Engineer: The target is nucleoid-associated protein A9Q86_08975 from Flavobacteriales, with this sequence: MFGDMMGMMGKLKETQKKVEATKERLHNVLIDMNSHDEKVKVTITANRTLKSITIDDELLQDKDMLEDYLILTINKAIARATTVHETEVSAVAKEGMPNIPGMDMFK

The starting nanobody, numbered sequentially along its chain, is: EVQLVESGGGLVQTGDSLRLSCAASGSNLSLNILAWFRQAPGKQRELVARVLRSGTPYYADFAKVRFTISRDTAKQTVYLQMSSLRPEDTAVYYCAVFTDRPDYWGQGTQVTVSS

Computed backbone of the complex, before any changes:
């Protein structure tokens, strides 16, 4: 019982370090997202920092269309980045703590 | 998730009118761009019309005079009113909803215009 608690605390500390290293690496993971017709192209990090936006000149002629394209494409990129971020962090957390479902050993 | 069900297609004669409907479930249409596309056999899918989030419509050049896109946000339905139909309008017509997540496409409805 007590040895299990101390061993779990050691795994938890190691897992925290791996999670932070993963989050730091995600600043360099780039995600490209385009509008359906590729007239807006966005690059964002998996930590949801925008890196670039490219806009086809045709859209510059219609402010309302440009605004809708930007909102939808940028939010789509944020949603994809959020999924990547959550997947990577969760995988590392599970790797370090494989016994979370095994709490049923204790009831 | 969004589900799109198109209806209203069929076989008509040159000069006829036809109204396509697209019932959308699981979406707030006022937050998305709504569109109709068409694809004739052996051709690329092409935009017919779209409605911006503001409700402002946009039309491809071939559709500007003869077609009208509209939406009913209370019924979550998108319409394409087509008039003065011609044989070159023969195609499968697809409803699309462009969201801040996956884009959604209907299965398509066939429109055939006989001479």

Analyst: All structures and binding effects here are computational predictions, with no experimental measurements behind them.

Engineer: What happens in the first trial, with L52Y/S54G/Y58R in the binder's CDR2?

Analyst: The calculation strongly disfavors it. In the starting design, which is our baseline, Leu52 rests against the target's Asp64, Met65 and Asp68, Ser54 grazes Asp68, and Tyr58 lies against Met65. The variant has no reliable placement, and the three mutations cannot be judged separately.

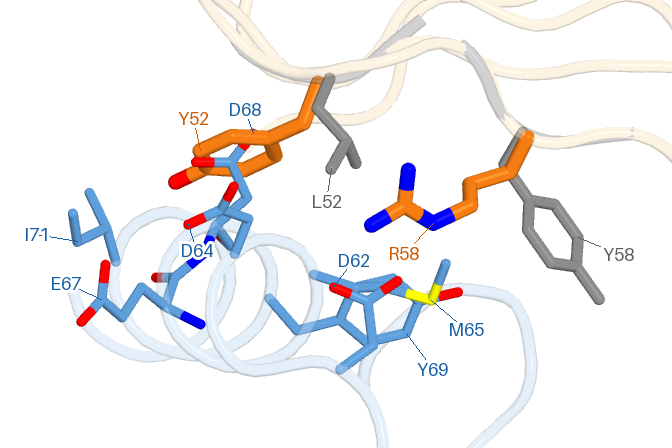
L52Y and Y58R laid onto the earlier pose near target Asp64, Met65 and Asp68, with old side chains gray, new ones orange and target residues blue. Dashes in these pictures mark polar contacts in a single prediction; the text follows the consensus of the predictions, so the two can differ.

Engineer: What about D103Y, in CDR3?

Analyst: That is heavily disfavored. The binder's Asp103 forms a salt bridge with the target's Lys76, whereas the tyrosine variant cannot be positioned with confidence. Replacing a small acid with a bulky neutral ring probably removes an important electrostatic anchor.

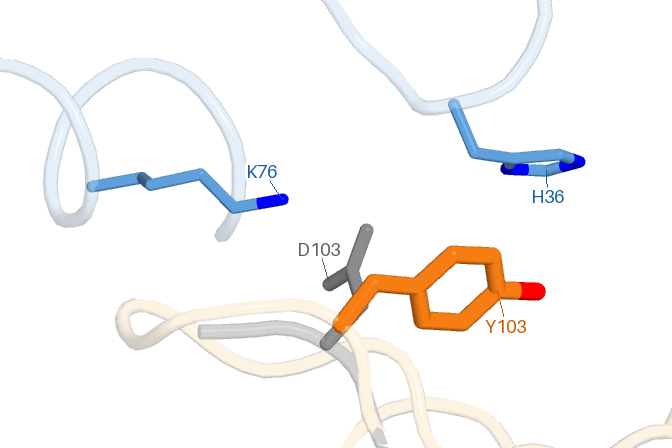
D103Y laid onto the earlier pose, with target His36 and Lys76.

Engineer: And R101E, in the same loop?

Analyst: It is disfavored. Arg101 only brushes the target's Lys76. An acid near that lysine might seem attractive, but the variant's binding geometry is uncertain, and the contacts do not explain the loss.

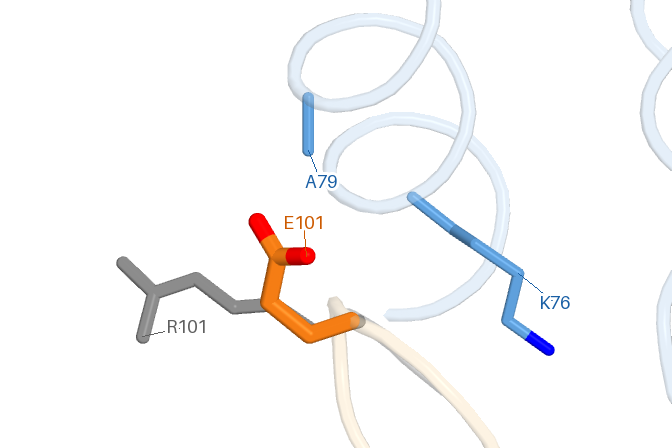
R101E with target Lys76 and Ala79.

Engineer: How does R53K fare in CDR2?

Analyst: The calculation disfavors it. Arg53 makes a backbone hydrogen bond to the target's Asp68 and lies against Asp68 and Ile71. With lysine, no dependable arrangement emerges. The positive charge is preserved, so arginine's reach or its broad, flat tip may matter.

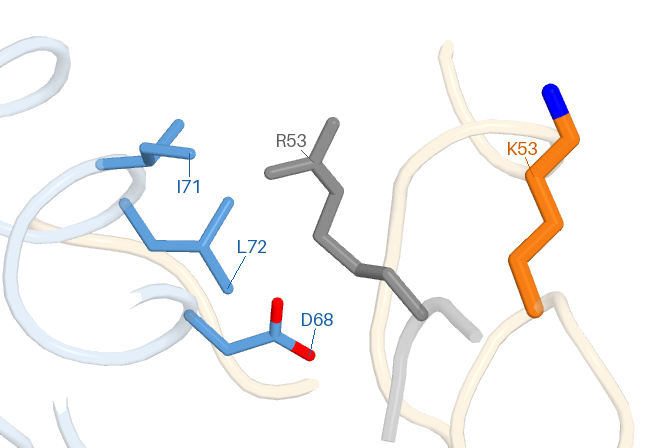
R53K laid onto the earlier pose, with target Asp68, Ile71 and Leu72.

Engineer: What does T56R do, also in CDR2?

Analyst: This mutation is favored and becomes part of the baseline. Thr56 hardly reaches the target's Asp64, while Arg56 forms salt bridges with both Asp62, in a loop, and Asp64, in a helix. A long, positive side chain appears well suited to this acidic patch, even though the binder's Leu52 loses contact with Asp68.

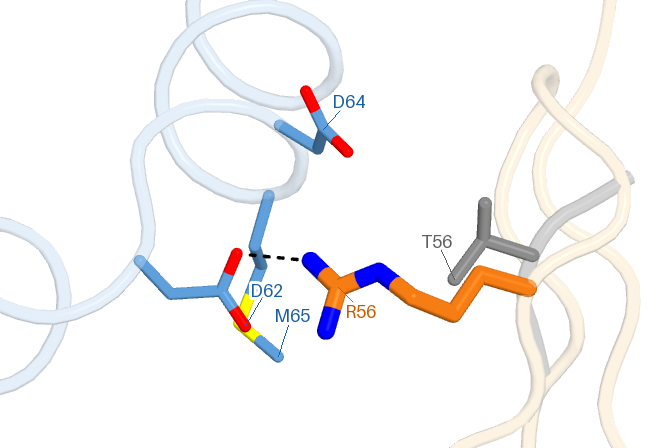
T56R with target Asp62, Asp64 and Met65.

Engineer: With Arg56 in place, how about L52D?

Analyst: It is strongly disfavored. Leu52 sits against the target's Asp64 and Met65, and the aspartate variant finds no convincing fit. It likely gives up nonpolar contact with the methionine while bringing a negative charge to an already acidic surface.

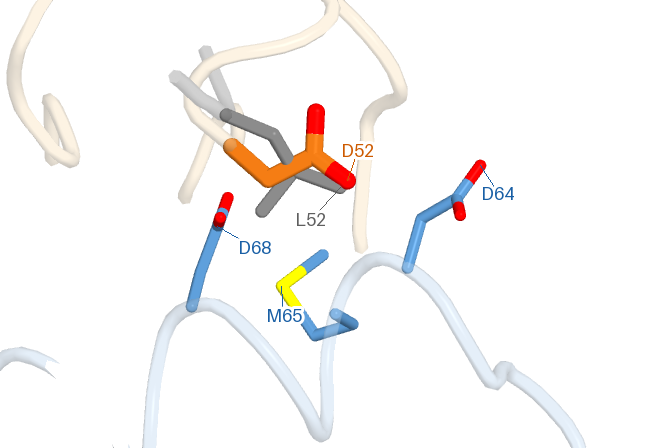
L52D with target Asp64, Met65 and Asp68.

Engineer: What comes of T99I in CDR3?

Analyst: The calculation disfavors it by a wide margin. Thr99 has only glancing contact with the target's Leu72 and Lys76, and the isoleucine variant has no trustworthy pose. Those contacts explain little, though the threonine's size or hydroxyl could help shape the loop.

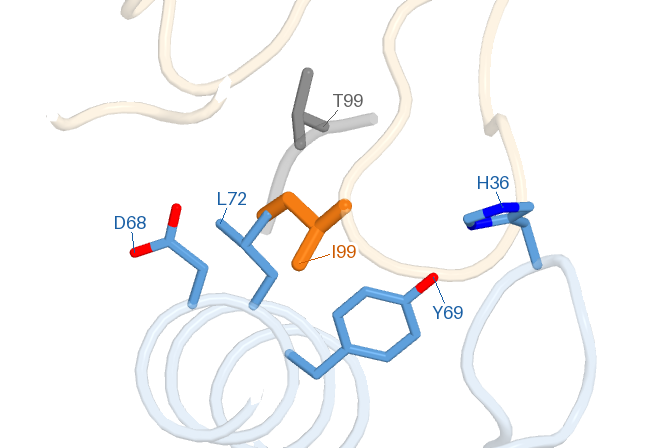
T99I laid onto the earlier pose, with target His36, Asp68, Tyr69 and Leu72.

Engineer: And its neighbor, with D100N?

Analyst: That is disfavored. In the baseline, Asp100 touches the target's Leu72 and Asn75, and its backbone hydrogen-bonds to the backbone of Lys76. Asn100 keeps only the Asn75 contact, while the binder's Leu52 regains Asp68. The missing backbone bond is a plausible cause, perhaps through a shift in how the loop sits.

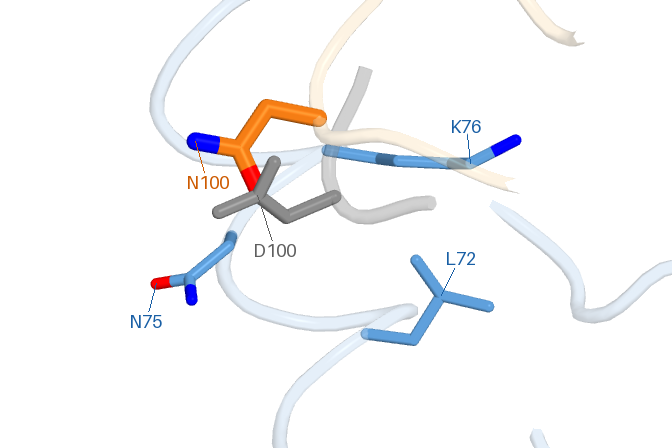
D100N with target Leu72, Asn75 and Lys76.

Engineer: Back in CDR2, what about L52V?

Analyst: Valine is disfavored. Leucine's contacts with the target's Asp64 and Met65 give way to an uncertain placement. Valine is also hydrophobic, but it is shorter and branches nearer the backbone, so this position seems to need leucine's shape as well as its chemistry.

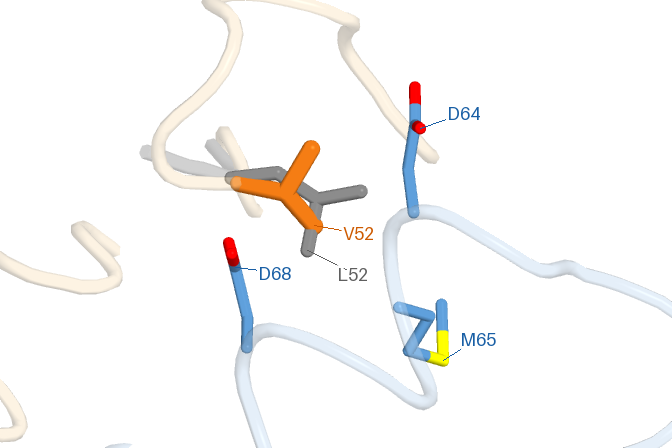
L52V with target Asp64, Met65 and Asp68.

Engineer: How does R56G compare with the baseline?

Analyst: It is sharply disfavored. Glycine has no side chain to replace the salt bridges to the target's Asp62 and Asp64, and the complex is no longer modelled reliably. That supports a real role for the arginine, although added loop flexibility could also contribute.

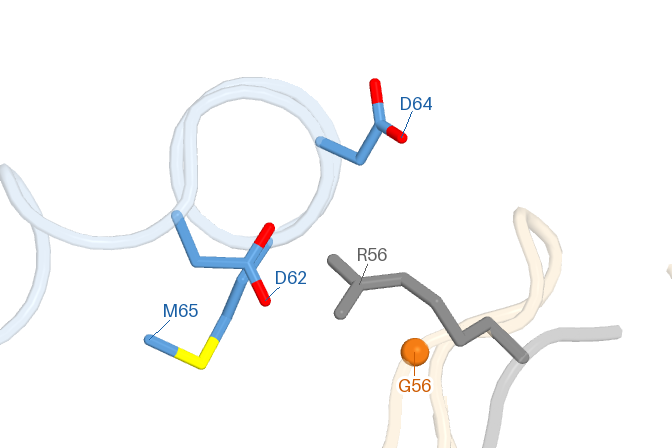
R56G with target Asp62, Asp64 and Met65.

Engineer: What about L31K/L52I/F98I, a mutation in each CDR?

Analyst: The calculation strongly disfavors the combination. In the baseline, Leu31 skims the target's Leu72, Leu52 meets Asp64 and Met65, and Phe98 leans on His36. The variant's position is unresolved. Adding a charge, reshaping the leucine or removing the aromatic ring could each be responsible.

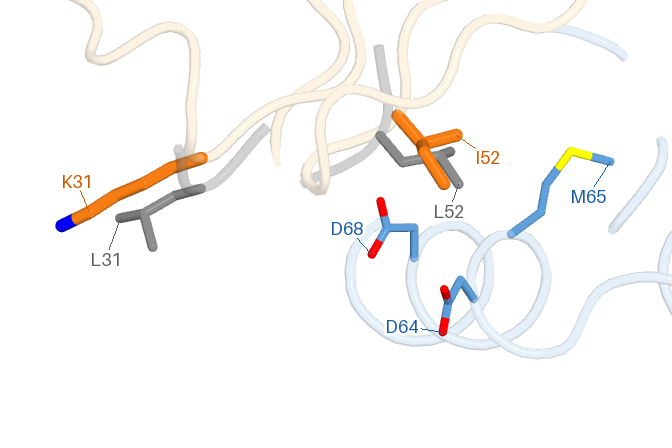
L52I and L31K with target Asp64, Met65 and Asp68.

Engineer: What is the outcome for Y58N in CDR2?

Analyst: It is favored, so Asn58 joins Arg56 in the baseline. Like the tyrosine, the asparagine contacts the target's Met65. The binder's Arg50 now touches Met65 too, and gives up its hydrogen bond to Tyr69. Removing the ring may let this region settle better, but the contacts alone do not establish why.

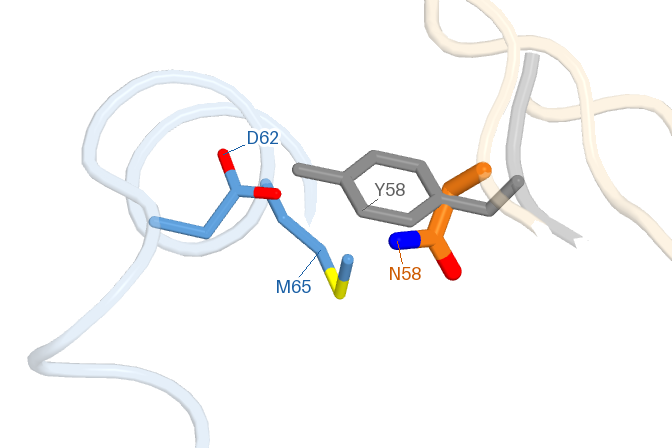
Y58N with target Asp62 and Met65.

Engineer: And D100S on that baseline?

Analyst: The calculation is indifferent, so Asp100 stays. Serine loses the contact with the target's Leu72 but keeps Asn75 and the backbone hydrogen bond to Lys76. Set beside D100N, this suggests that the backbone bond matters more than the negative charge or the Leu72 contact.

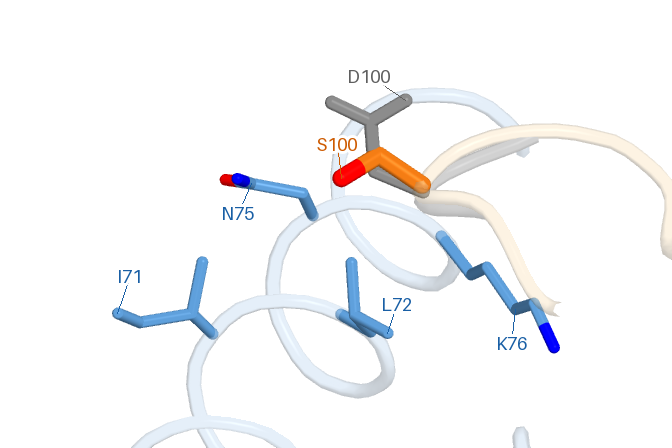
D100S with target Ile71, Leu72, Asn75 and Lys76.

Engineer: What does N58V give?

Analyst: It is neither favored nor disfavored, and Asn58 remains. Valine only grazes the target's Asp62 and Met65, where asparagine sits against Met65. Meanwhile the binder's Arg50 gains a salt bridge to Asp37 and recovers its hydrogen bond to Tyr69. These changes may offset each other.

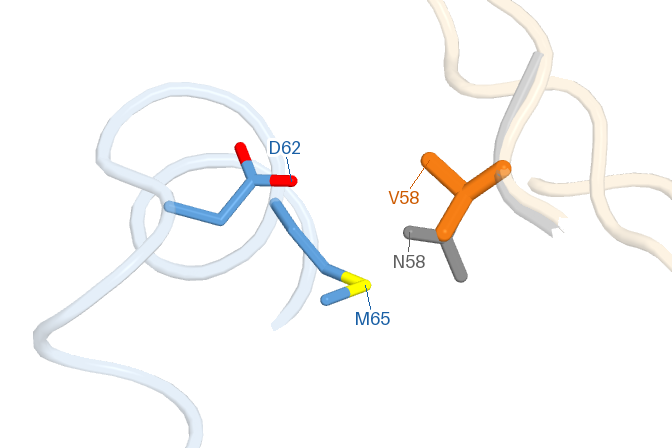
N58V with target Asp62 and Met65.

Engineer: How about L31P/R53Y/D100E, across the three CDRs?

Analyst: That set is heavily disfavored. In the current baseline, Arg53 has a salt bridge to the target's Asp68 alongside its earlier contacts, Asp100 holds the Lys76 backbone, and Leu31 lightly touches Leu72. No credible complex emerges for the variant. Tyrosine cannot supply that salt bridge, but the proline and the longer acid may also do harm.

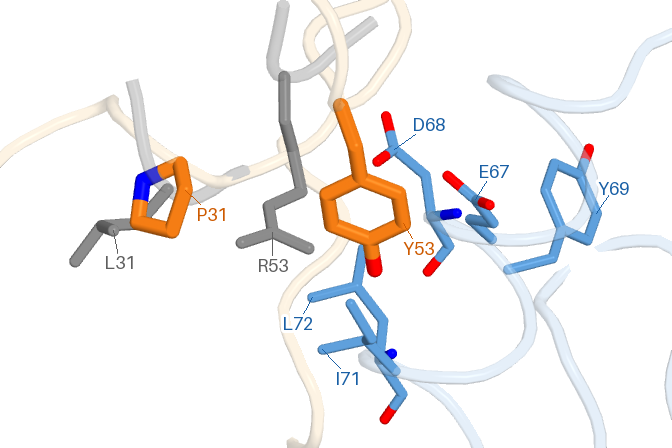
R53Y and L31P laid onto the earlier pose, near target Asp68, Ile71 and Leu72.

Engineer: What does R53K do now that the baseline carries Arg56 and Asn58?

Analyst: It is again disfavored by the calculation. This time the contacts can be read: Lys53 keeps the backbone hydrogen bond and still touches the target's Asp68, but loses the salt bridge and the Ile71 contact. Arginine appears able to serve both the acid and the hydrophobic residue on this helix, which lysine does not manage.

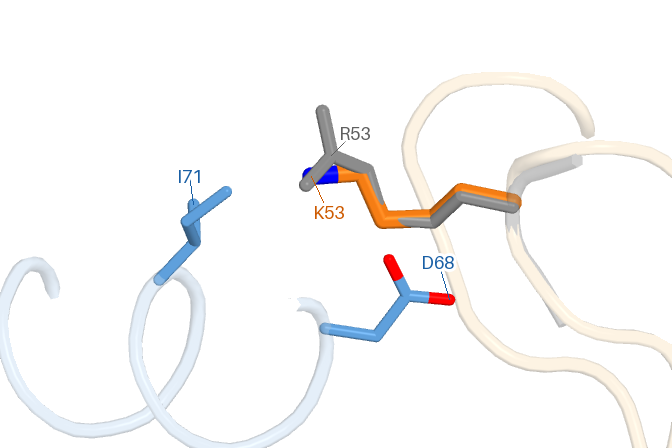
R53K with target Asp68 and Ile71.

Engineer: And L52I/R53N/T99I, in CDR2 and CDR3?

Analyst: Together they are strongly disfavored, with no secure placement. They alter the binder residues that meet the target's Asp64 and Met65, pair with Asp68, and brush Leu72 and Lys76. T99I is costly alone on an earlier baseline, so this says little about the other two individually.

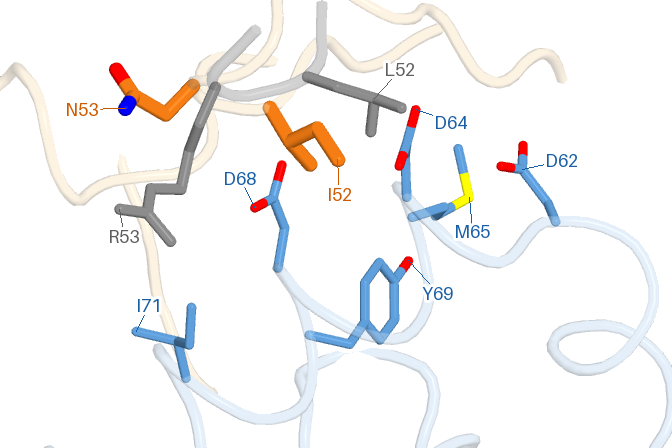
L52I and R53N near target Asp64, Met65, Asp68 and Ile71.

Engineer: What happens with N58R?

Analyst: The calculation shows no clear preference, so we keep Asn58. Arg58 retains the target's Met65, touches Asp62 and forms salt bridges with Asp62 and Asp64. The binder's Arg50 adds hydrogen bonds to His36 and Tyr69 and a salt bridge to Asp37. However, Arg56 loses its bridge to Asp62. The neighboring arginines may be competing for the same acids, so extra contacts need not improve predicted binding.

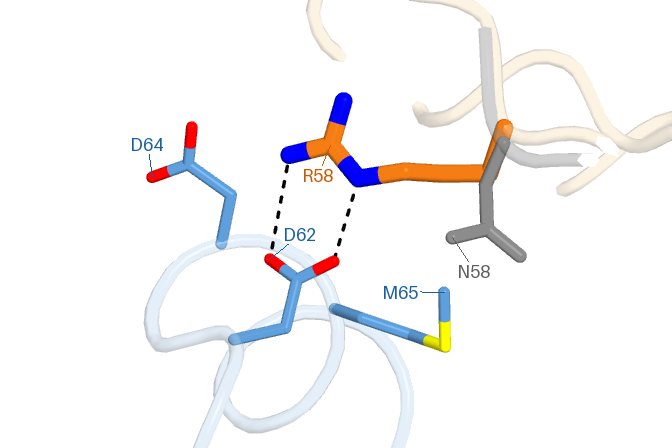
N58R with target Asp62, Asp64 and Met65.

Engineer: What about N28D/D100S/P102A, in CDR1 and CDR3?

Analyst: The combination is favored, and all three mutations are carried forward. Position 28 has no lasting target contact before or after. Ser100 keeps the target's Asn75 and the Lys76 backbone bond while letting go of Leu72. Ala102 just reaches Lys76, which the proline does not steadily touch. D100S alone is neutral, so the gain presumably involves one or both of the others, perhaps through charge or loop shape. The contacts do not settle it.

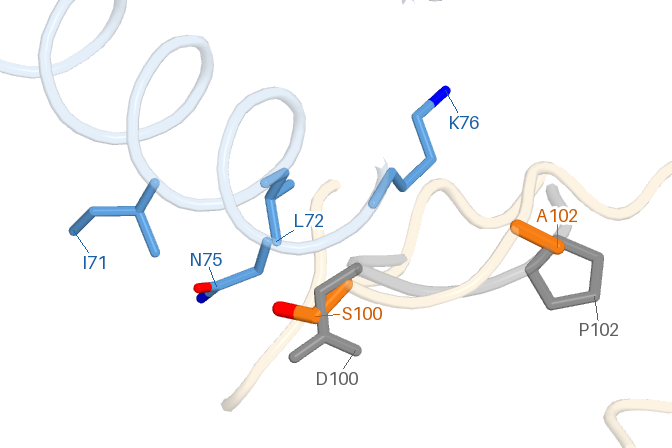
D100S and P102A with target Ile71, Leu72, Asn75 and Lys76.

Engineer: Which design is best overall?

Analyst: The one carrying N28D/T56R/Y58N/D100S/P102A. The calculation strongly favors it over the start and models its interface with confidence. Its sequence is: EVQLVESGGGLVQTGDSLRLSCAASGSDLSLNILAWFRQAPGKQRELVARVLRSGRPNYADFAKVRFTISRDTAKQTVYLQMSSLRPEDTAVYYCAVFTSRADYWGQGTQVTVSS

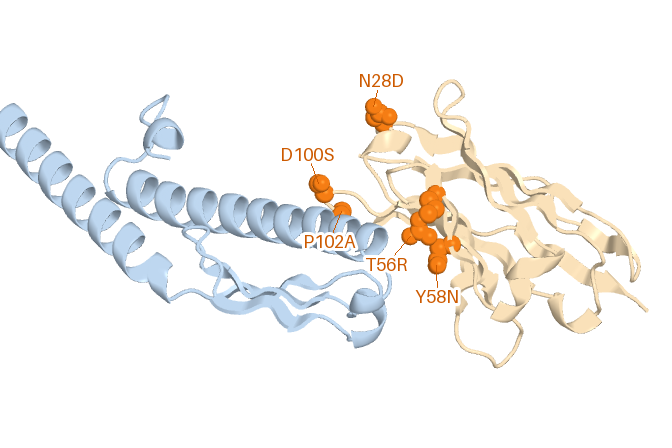
The whole final complex, with the target pale blue, the binder pale orange and the side chains that differ from the start as orange spheres.

Engineer: So what does this target want from a binder?

Analyst: The predictions favor charges matched to each end of the site, with close-fitting nonpolar contacts between them. In CDR2, that means arginine at 56 for the target's Asp62 and Asp64, arginine at 53 for Asp68 and Ile71, and leucine at 52 against Asp64 and Met65. Position 58 is more tolerant: asparagine is preferred to tyrosine, and valine or arginine does about as well as asparagine.

In CDR3, they favor aspartate at 103 for the target's Lys76, and a residue at 100 that preserves the backbone bond to that lysine, as serine and aspartate do. The binder's Ile33 lies against Asp68, Tyr69 and Leu72, Arg50 against Met65, and Phe98 against His36, though none of these three is tested alone.

The predictions argue against aspartate or valine at 52, lysine at 53, glycine at 56, asparagine at 100 and tyrosine at 103. They also disfavor isoleucine at 99 and glutamate at 101, so even a position with little target contact may not be free to change.